The target was a DUF4351 domain-containing protein from Cyanobacteriota, or possibly one domain of it.

Target sequence: MEQGIEQGIEQGIEQGIEQGRQEGKIQGQIELILRQLERRLGTISPDIQTRIRQLSSEQLENLGDTMIEFRTASDLIGWLENQPLI

Starting binder: MIEEIMEEQKEILLKRYPGQADLVNLALDFKIEQFDHLIHGNPDVNDDDIEYFSKRFYRFLKRFVRFLNQ

All structures here were computed rather than measured, and each change in binding reflects how a prediction model rated that variant's interface.

The first step was R63->K, in the binder's third helix, where the arginine hydrogen-bonded to target T66 and formed a salt bridge with target E69. The variant was predicted to bind worse and had no reliable docked position. Lysine keeps the charge, but probably could not serve both partners as arginine's broad guanidinium group did.

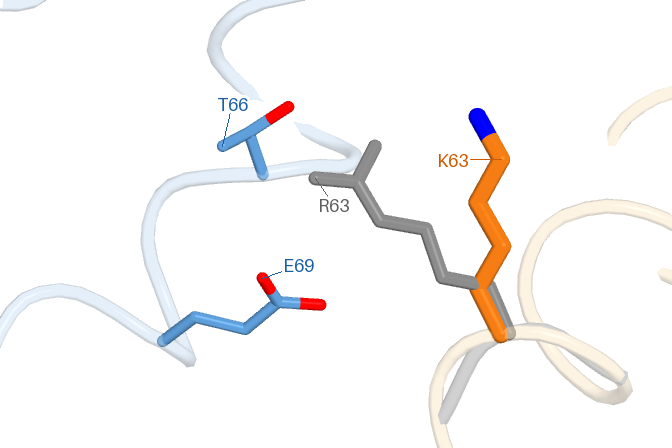
R63->K overlaid on the parent pose near target T66 and E69, with the old side chain gray, the new one orange and target residues blue. These views use one predicted model apiece and draw its polar contacts as dashes; the text counts only contacts that most of the models share.

Next came L26->I/E33->S/L38->Q, all in the second helix. L26 had packed against target Q36 and I68, with a backbone hydrogen bond to Q36. E33 had touched target L32 and paired with R35, while L38 lay against target K25 and Q29. Predicted affinity decreased, and the model could not place the binder with confidence. Lost charge pairing or poorer packing could have been responsible.

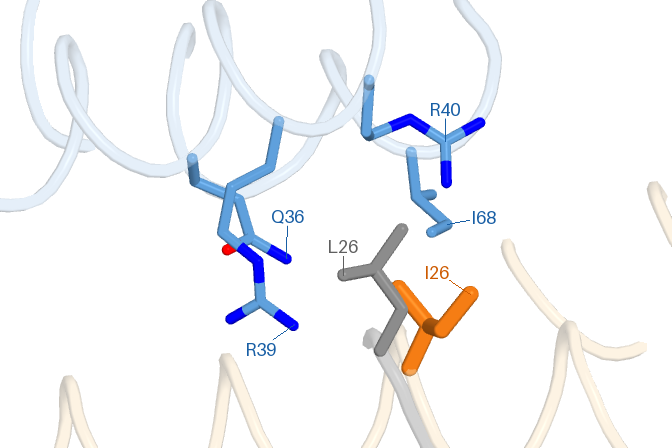
L26->I with target Q36, R39, R40 and I68.

E33->D shortened the binder side chain that reached target L32 and R35. It came out behind in the prediction, with the docking uncertain. Since the charge was preserved, reach may have mattered, or aspartate's weaker preference for helices.

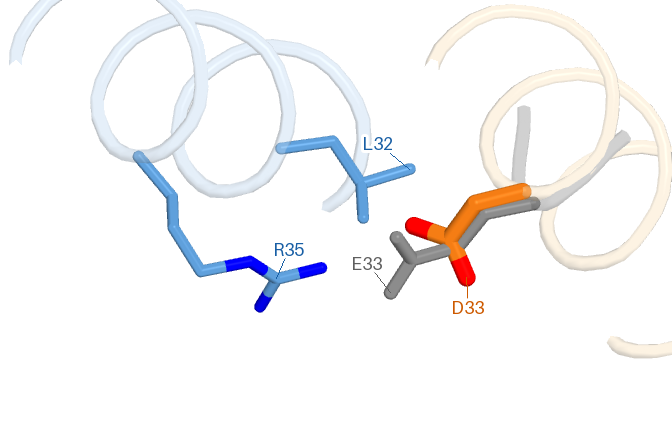
E33->D overlaid on the parent pose, with target L32 and R35.

F30->S replaced a second-helix ring nestled among target L32, I33, Q36, G64 and M67. The modelled interface deteriorated, leaving no dependable pose. A small polar side chain presumably left this largely nonpolar patch uncovered.

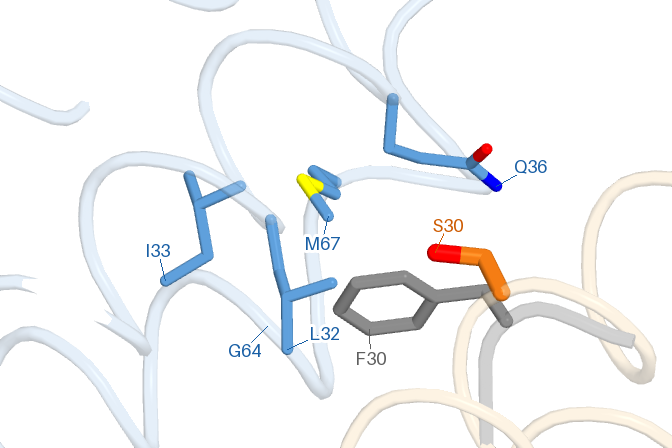
F30->S overlaid on the parent pose, with target L32, I33, Q36, G64 and M67.

E33->A/Y52->L/F64->D involved both contacting helices. Besides E33's contacts with target L32 and R35, Y52 had hydrogen-bonded to target E61 and F64 had rested on target I68. The combination was computed to be unfavorable, and its placement was unclear. An aspartate beside hydrophobic I68, on an acidic target helix, seemed a poor match, though any of the swaps could have contributed.

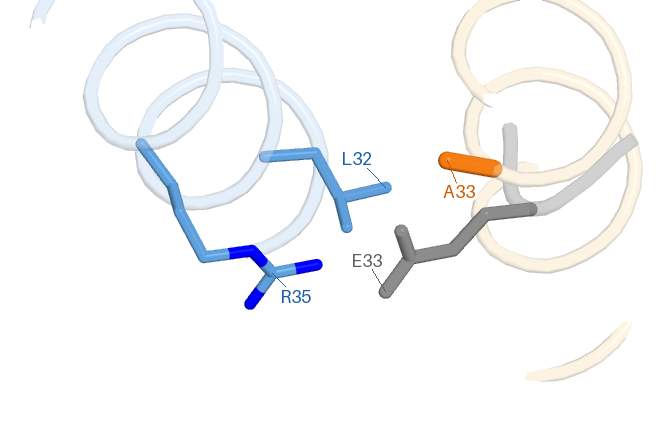
E33->A overlaid on the parent pose, with target L32 and R35.

In the third helix, F67->N exchanged a ring that lay against target E69. This variant was predicted to bind worse and did not dock convincingly. The ring had probably covered the glutamate's nonpolar stem in a way asparagine could not.

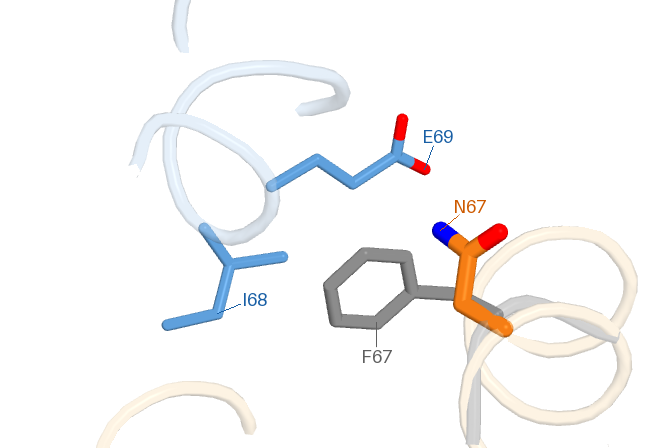
F67->N overlaid on the parent pose, with target I68 and E69.

A27->L enlarged a second-helix residue in contact with target I68. Predicted affinity fell, and no trustworthy arrangement emerged. There may have been too little room for leucine where the helices met.

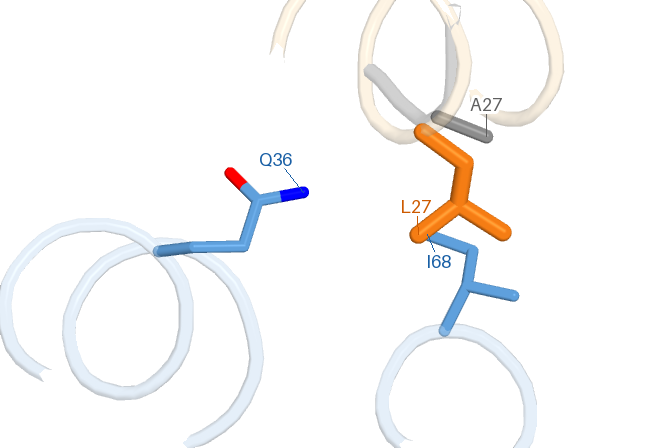
A27->L overlaid on the parent pose, with target Q36 and I68.

F60->H changed the third-helix ring that packed against target D65. The swap was computed to be unfavorable, with the binder's position unresolved. Histidine might in principle pair with an aspartate, but the larger, less polar ring apparently fitted better.

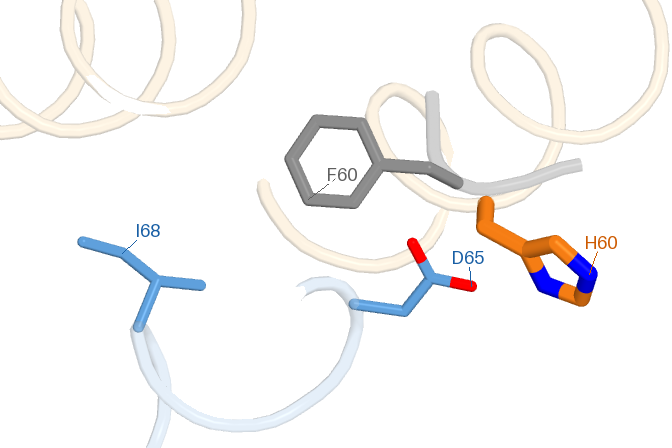
F60->H overlaid on the parent pose, with target D65 and I68.

The following step was H37->F/P43->E/K62->R. H37, in the second helix, had hydrogen-bonded to the backbone of target K25 and touched G28 and L32. Binder P43, in a loop, and K62, in the third helix, had no consistent target contacts. The modelled interface improved, and this variant became the parent sequence. F37 gave up the hydrogen bond and packed against target K25, G28 and L32, while binder E43 and R62 stayed clear of the target. Glycine leaves a shallow hollow on a helix that plausibly suits a flat hydrophobic ring, but the gain could not be assigned to one swap.

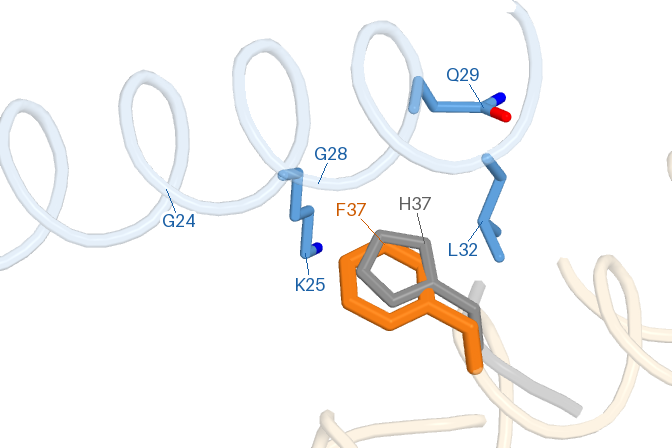
H37->F with target G24, K25, G28, Q29 and L32.

F67->V was made in this new parent sequence, where the ring lay against both target E69 and R71. Predicted affinity dropped sharply, and the pose became uncertain. Valine is hydrophobic but short and branched, so together with the asparagine result this suggested a need for a broad nonpolar surface.

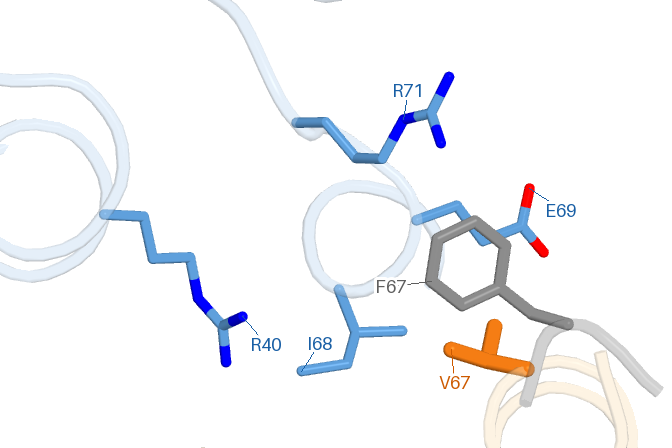
F67->V with target R40, I68, E69 and R71.

E33->D/F37->H/F67->H altered three binder contacts: E33 with target L32, F37 with target K25, G28 and L32, and F67 with target E69 and R71. It came out far behind in the prediction, without a credible docked structure. Each swap reduced nonpolar surface, a likely cost, although their shares could not be separated.

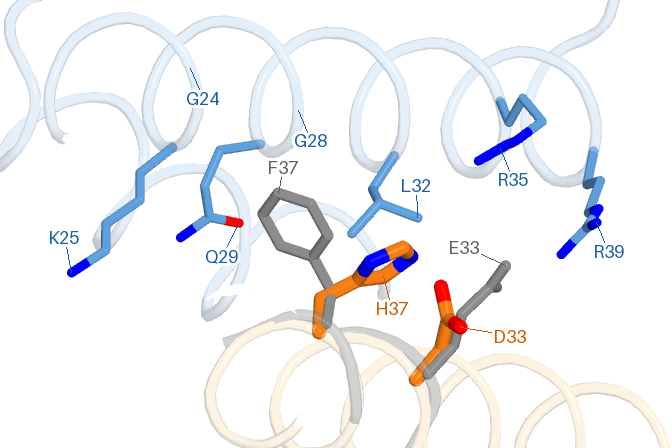
F37->H and E33->D overlaid on the parent pose, with target G24, K25, G28, Q29, L32, R35 and R39.

F60->H was then tried in the current parent sequence, whose F60 still leaned on target D65. It was predicted to bind much worse, again with no settled placement. Seeing this in two backgrounds strengthened the case that the position favored phenylalanine's packing over added polarity.

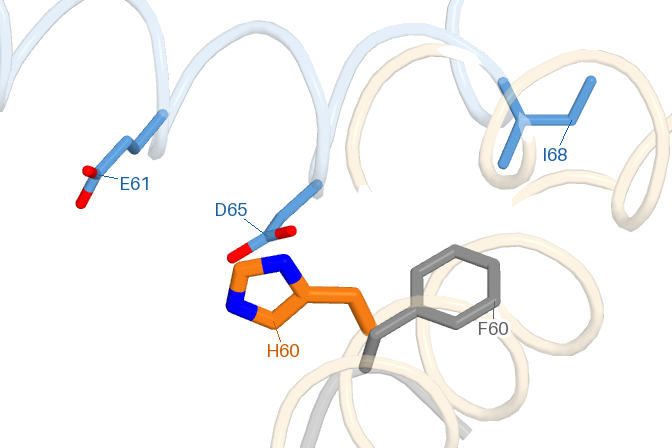
F60->H overlaid on the parent pose, with target E61, D65 and I68.

L23->N replaced a second-helix leucine touching target I68. The modelled interface deteriorated greatly, and the docking was ambiguous. Asparagine is similar in size but polar, so it probably weakened the hydrophobic cluster around that isoleucine.

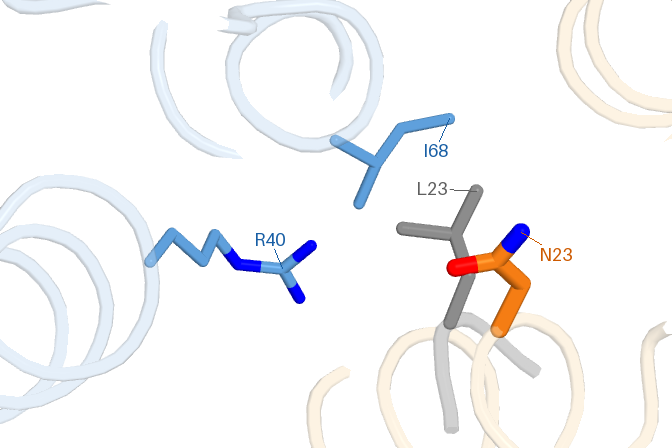
L23->N with target R40 and I68.

E33->Q/F60->Y/R63->K combined conservative swaps at binder residues that contacted, respectively, target L32, D65, and the T66 and E69 pair. The set was computed to be strongly unfavorable and gave no secure pose. The lysine had already been costly alone, so the result said little about glutamine or tyrosine individually.

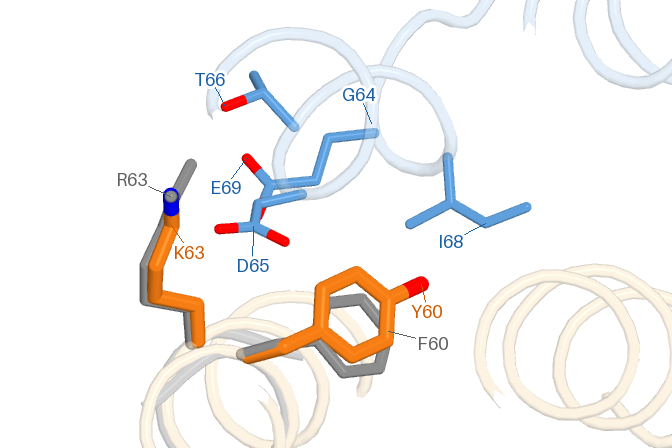
R63->K and F60->Y overlaid on the parent pose, with target G64, D65, T66, I68 and E69.

A27->S added a hydroxyl to the binder side chain facing target I68. Predicted affinity decreased. The serine hydrogen-bonded to target R40, and binder F60 gained contact with I68. However, binder positions 23, 26 and 27 all lost their packing on I68, and L26 lost its backbone bond to target Q36. The new polar contact apparently did not repay that disruption. Taken with the leucine result, the site seemed to want something both small and nonpolar.

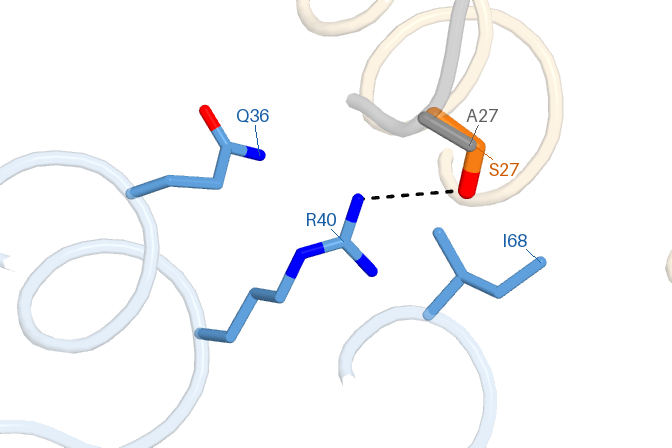
A27->S with target Q36, R40 and I68.

S54->R changed a third-helix residue with no persistent target contact. The variant was predicted to bind better and was carried forward as the parent sequence. The arginine did not engage the target either, although binder Y52 now packed against target E61. The contacts hardly explained the gain, which may have come from arginine's greater preference for helices.

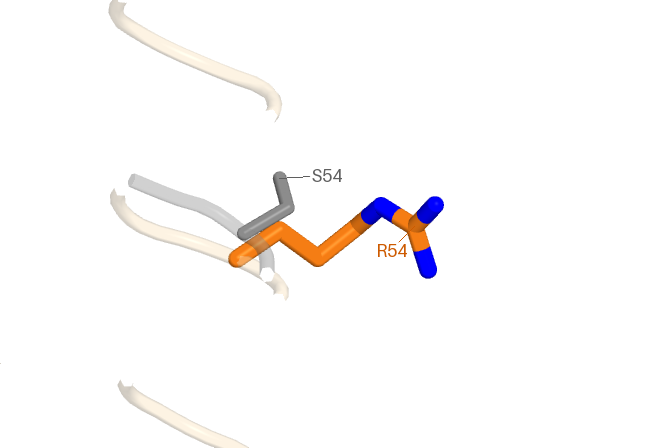
S54->R, with no target residue near enough to be drawn.

L28->F concerned a second-helix residue that likewise made no regular contact with the target. Predicted affinity increased greatly, making this the new parent sequence. F28 itself stayed off the interface, but its neighbors shifted. Binder F30 took over the backbone hydrogen bond to target Q36 from L26 and gained packing on target R39 and R40, while L26 lost its packing on Q36 and R39. The larger ring may have adjusted the binder's internal packing and so reseated the helix.

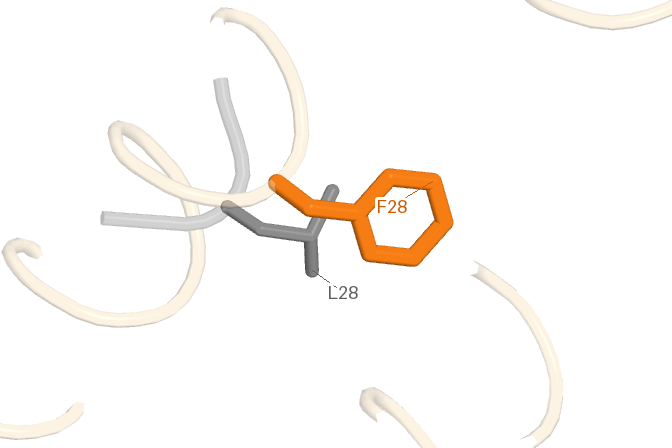
L28->F, with no target residue near enough to be drawn.

Then came F30->I/I32->F/Y52->H. F30 had packed against target Q36, R39, R40, M67 and I68 and made the backbone bond to Q36. Binder I32 had no lasting target contact, and Y52 had hydrogen-bonded to target E61. Predicted affinity was essentially unchanged, and the parent sequence was kept. I30 retained the backbone bond and the packing on target Q36 and M67, F32 stayed off the interface, and H52 preserved the bond to target E61. Binder L26 picked up target R39, and binder R56 formed a salt bridge with target E61, perhaps offsetting the smaller footprint at position 30. In this combination, at least, an aliphatic side chain could stand in for that ring.

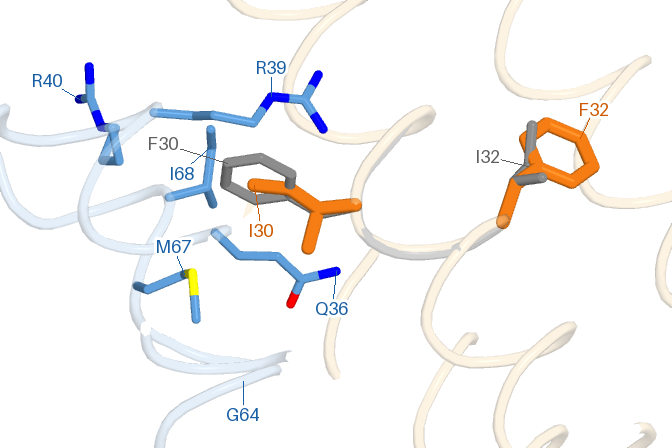
F30->I and I32->F with target Q36, R39, R40, G64, M67 and I68.

The best design overall carried L28->F/H37->F/P43->E/S54->R/K62->R. It was predicted to bind far better than the starting binder, with a confidently modelled interface.

Final binder: MIEEIMEEQKEILLKRYPGQADLVNLAFDFKIEQFDFLIHGNEDVNDDDIEYFRKRFYRFLRRFVRFLNQ

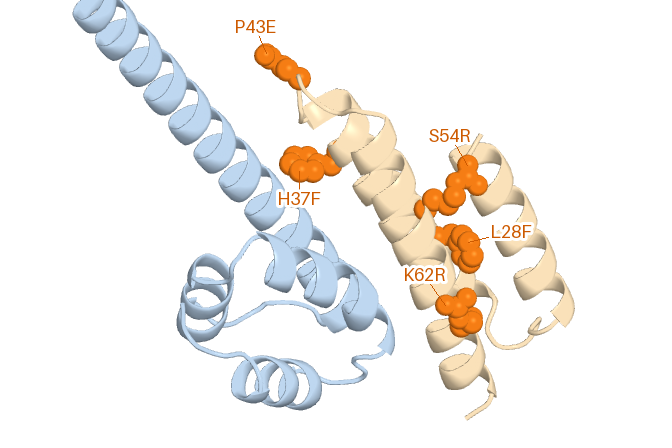
The final complex, with the target pale blue, the binder pale orange and side chains that differ from the start as orange spheres.

For this target, the predictions favored a hydrophobic center around target I68, enclosed by binder L23, L26, A27, F30 and F64. Position 27 did best small and nonpolar, and position 30 with a substantial hydrophobe. Binder F37 covered target G28, Q29 and L32, and binder F67 lay across target E69 and R71. Phenylalanine was also preferred at binder position 60, despite having no steady contact in the final model.

Around that center, the favored design matched the target's charges. Binder K31 and R56 paired with target D65, and binder R63 held target T66 and E69. Binder D29 and E33 met target R39, and binder D44 paired with target R21, though it sat near the like-charged target E18. Hydrogen bonds ran from binder Q34 to target Q36 and the G64 backbone, and from binder Y52 to target E61. Several of these contacts were never probed by a swap.

The predictions disfavored polar replacements in the hydrophobic cluster, extra bulk at binder position 27, smaller side chains at 60 and 67, and even the conservative E33->D and R63->K. They also rewarded changes away from the contact surface, with binder R54 and especially F28 improving the modelled interface without touching the target.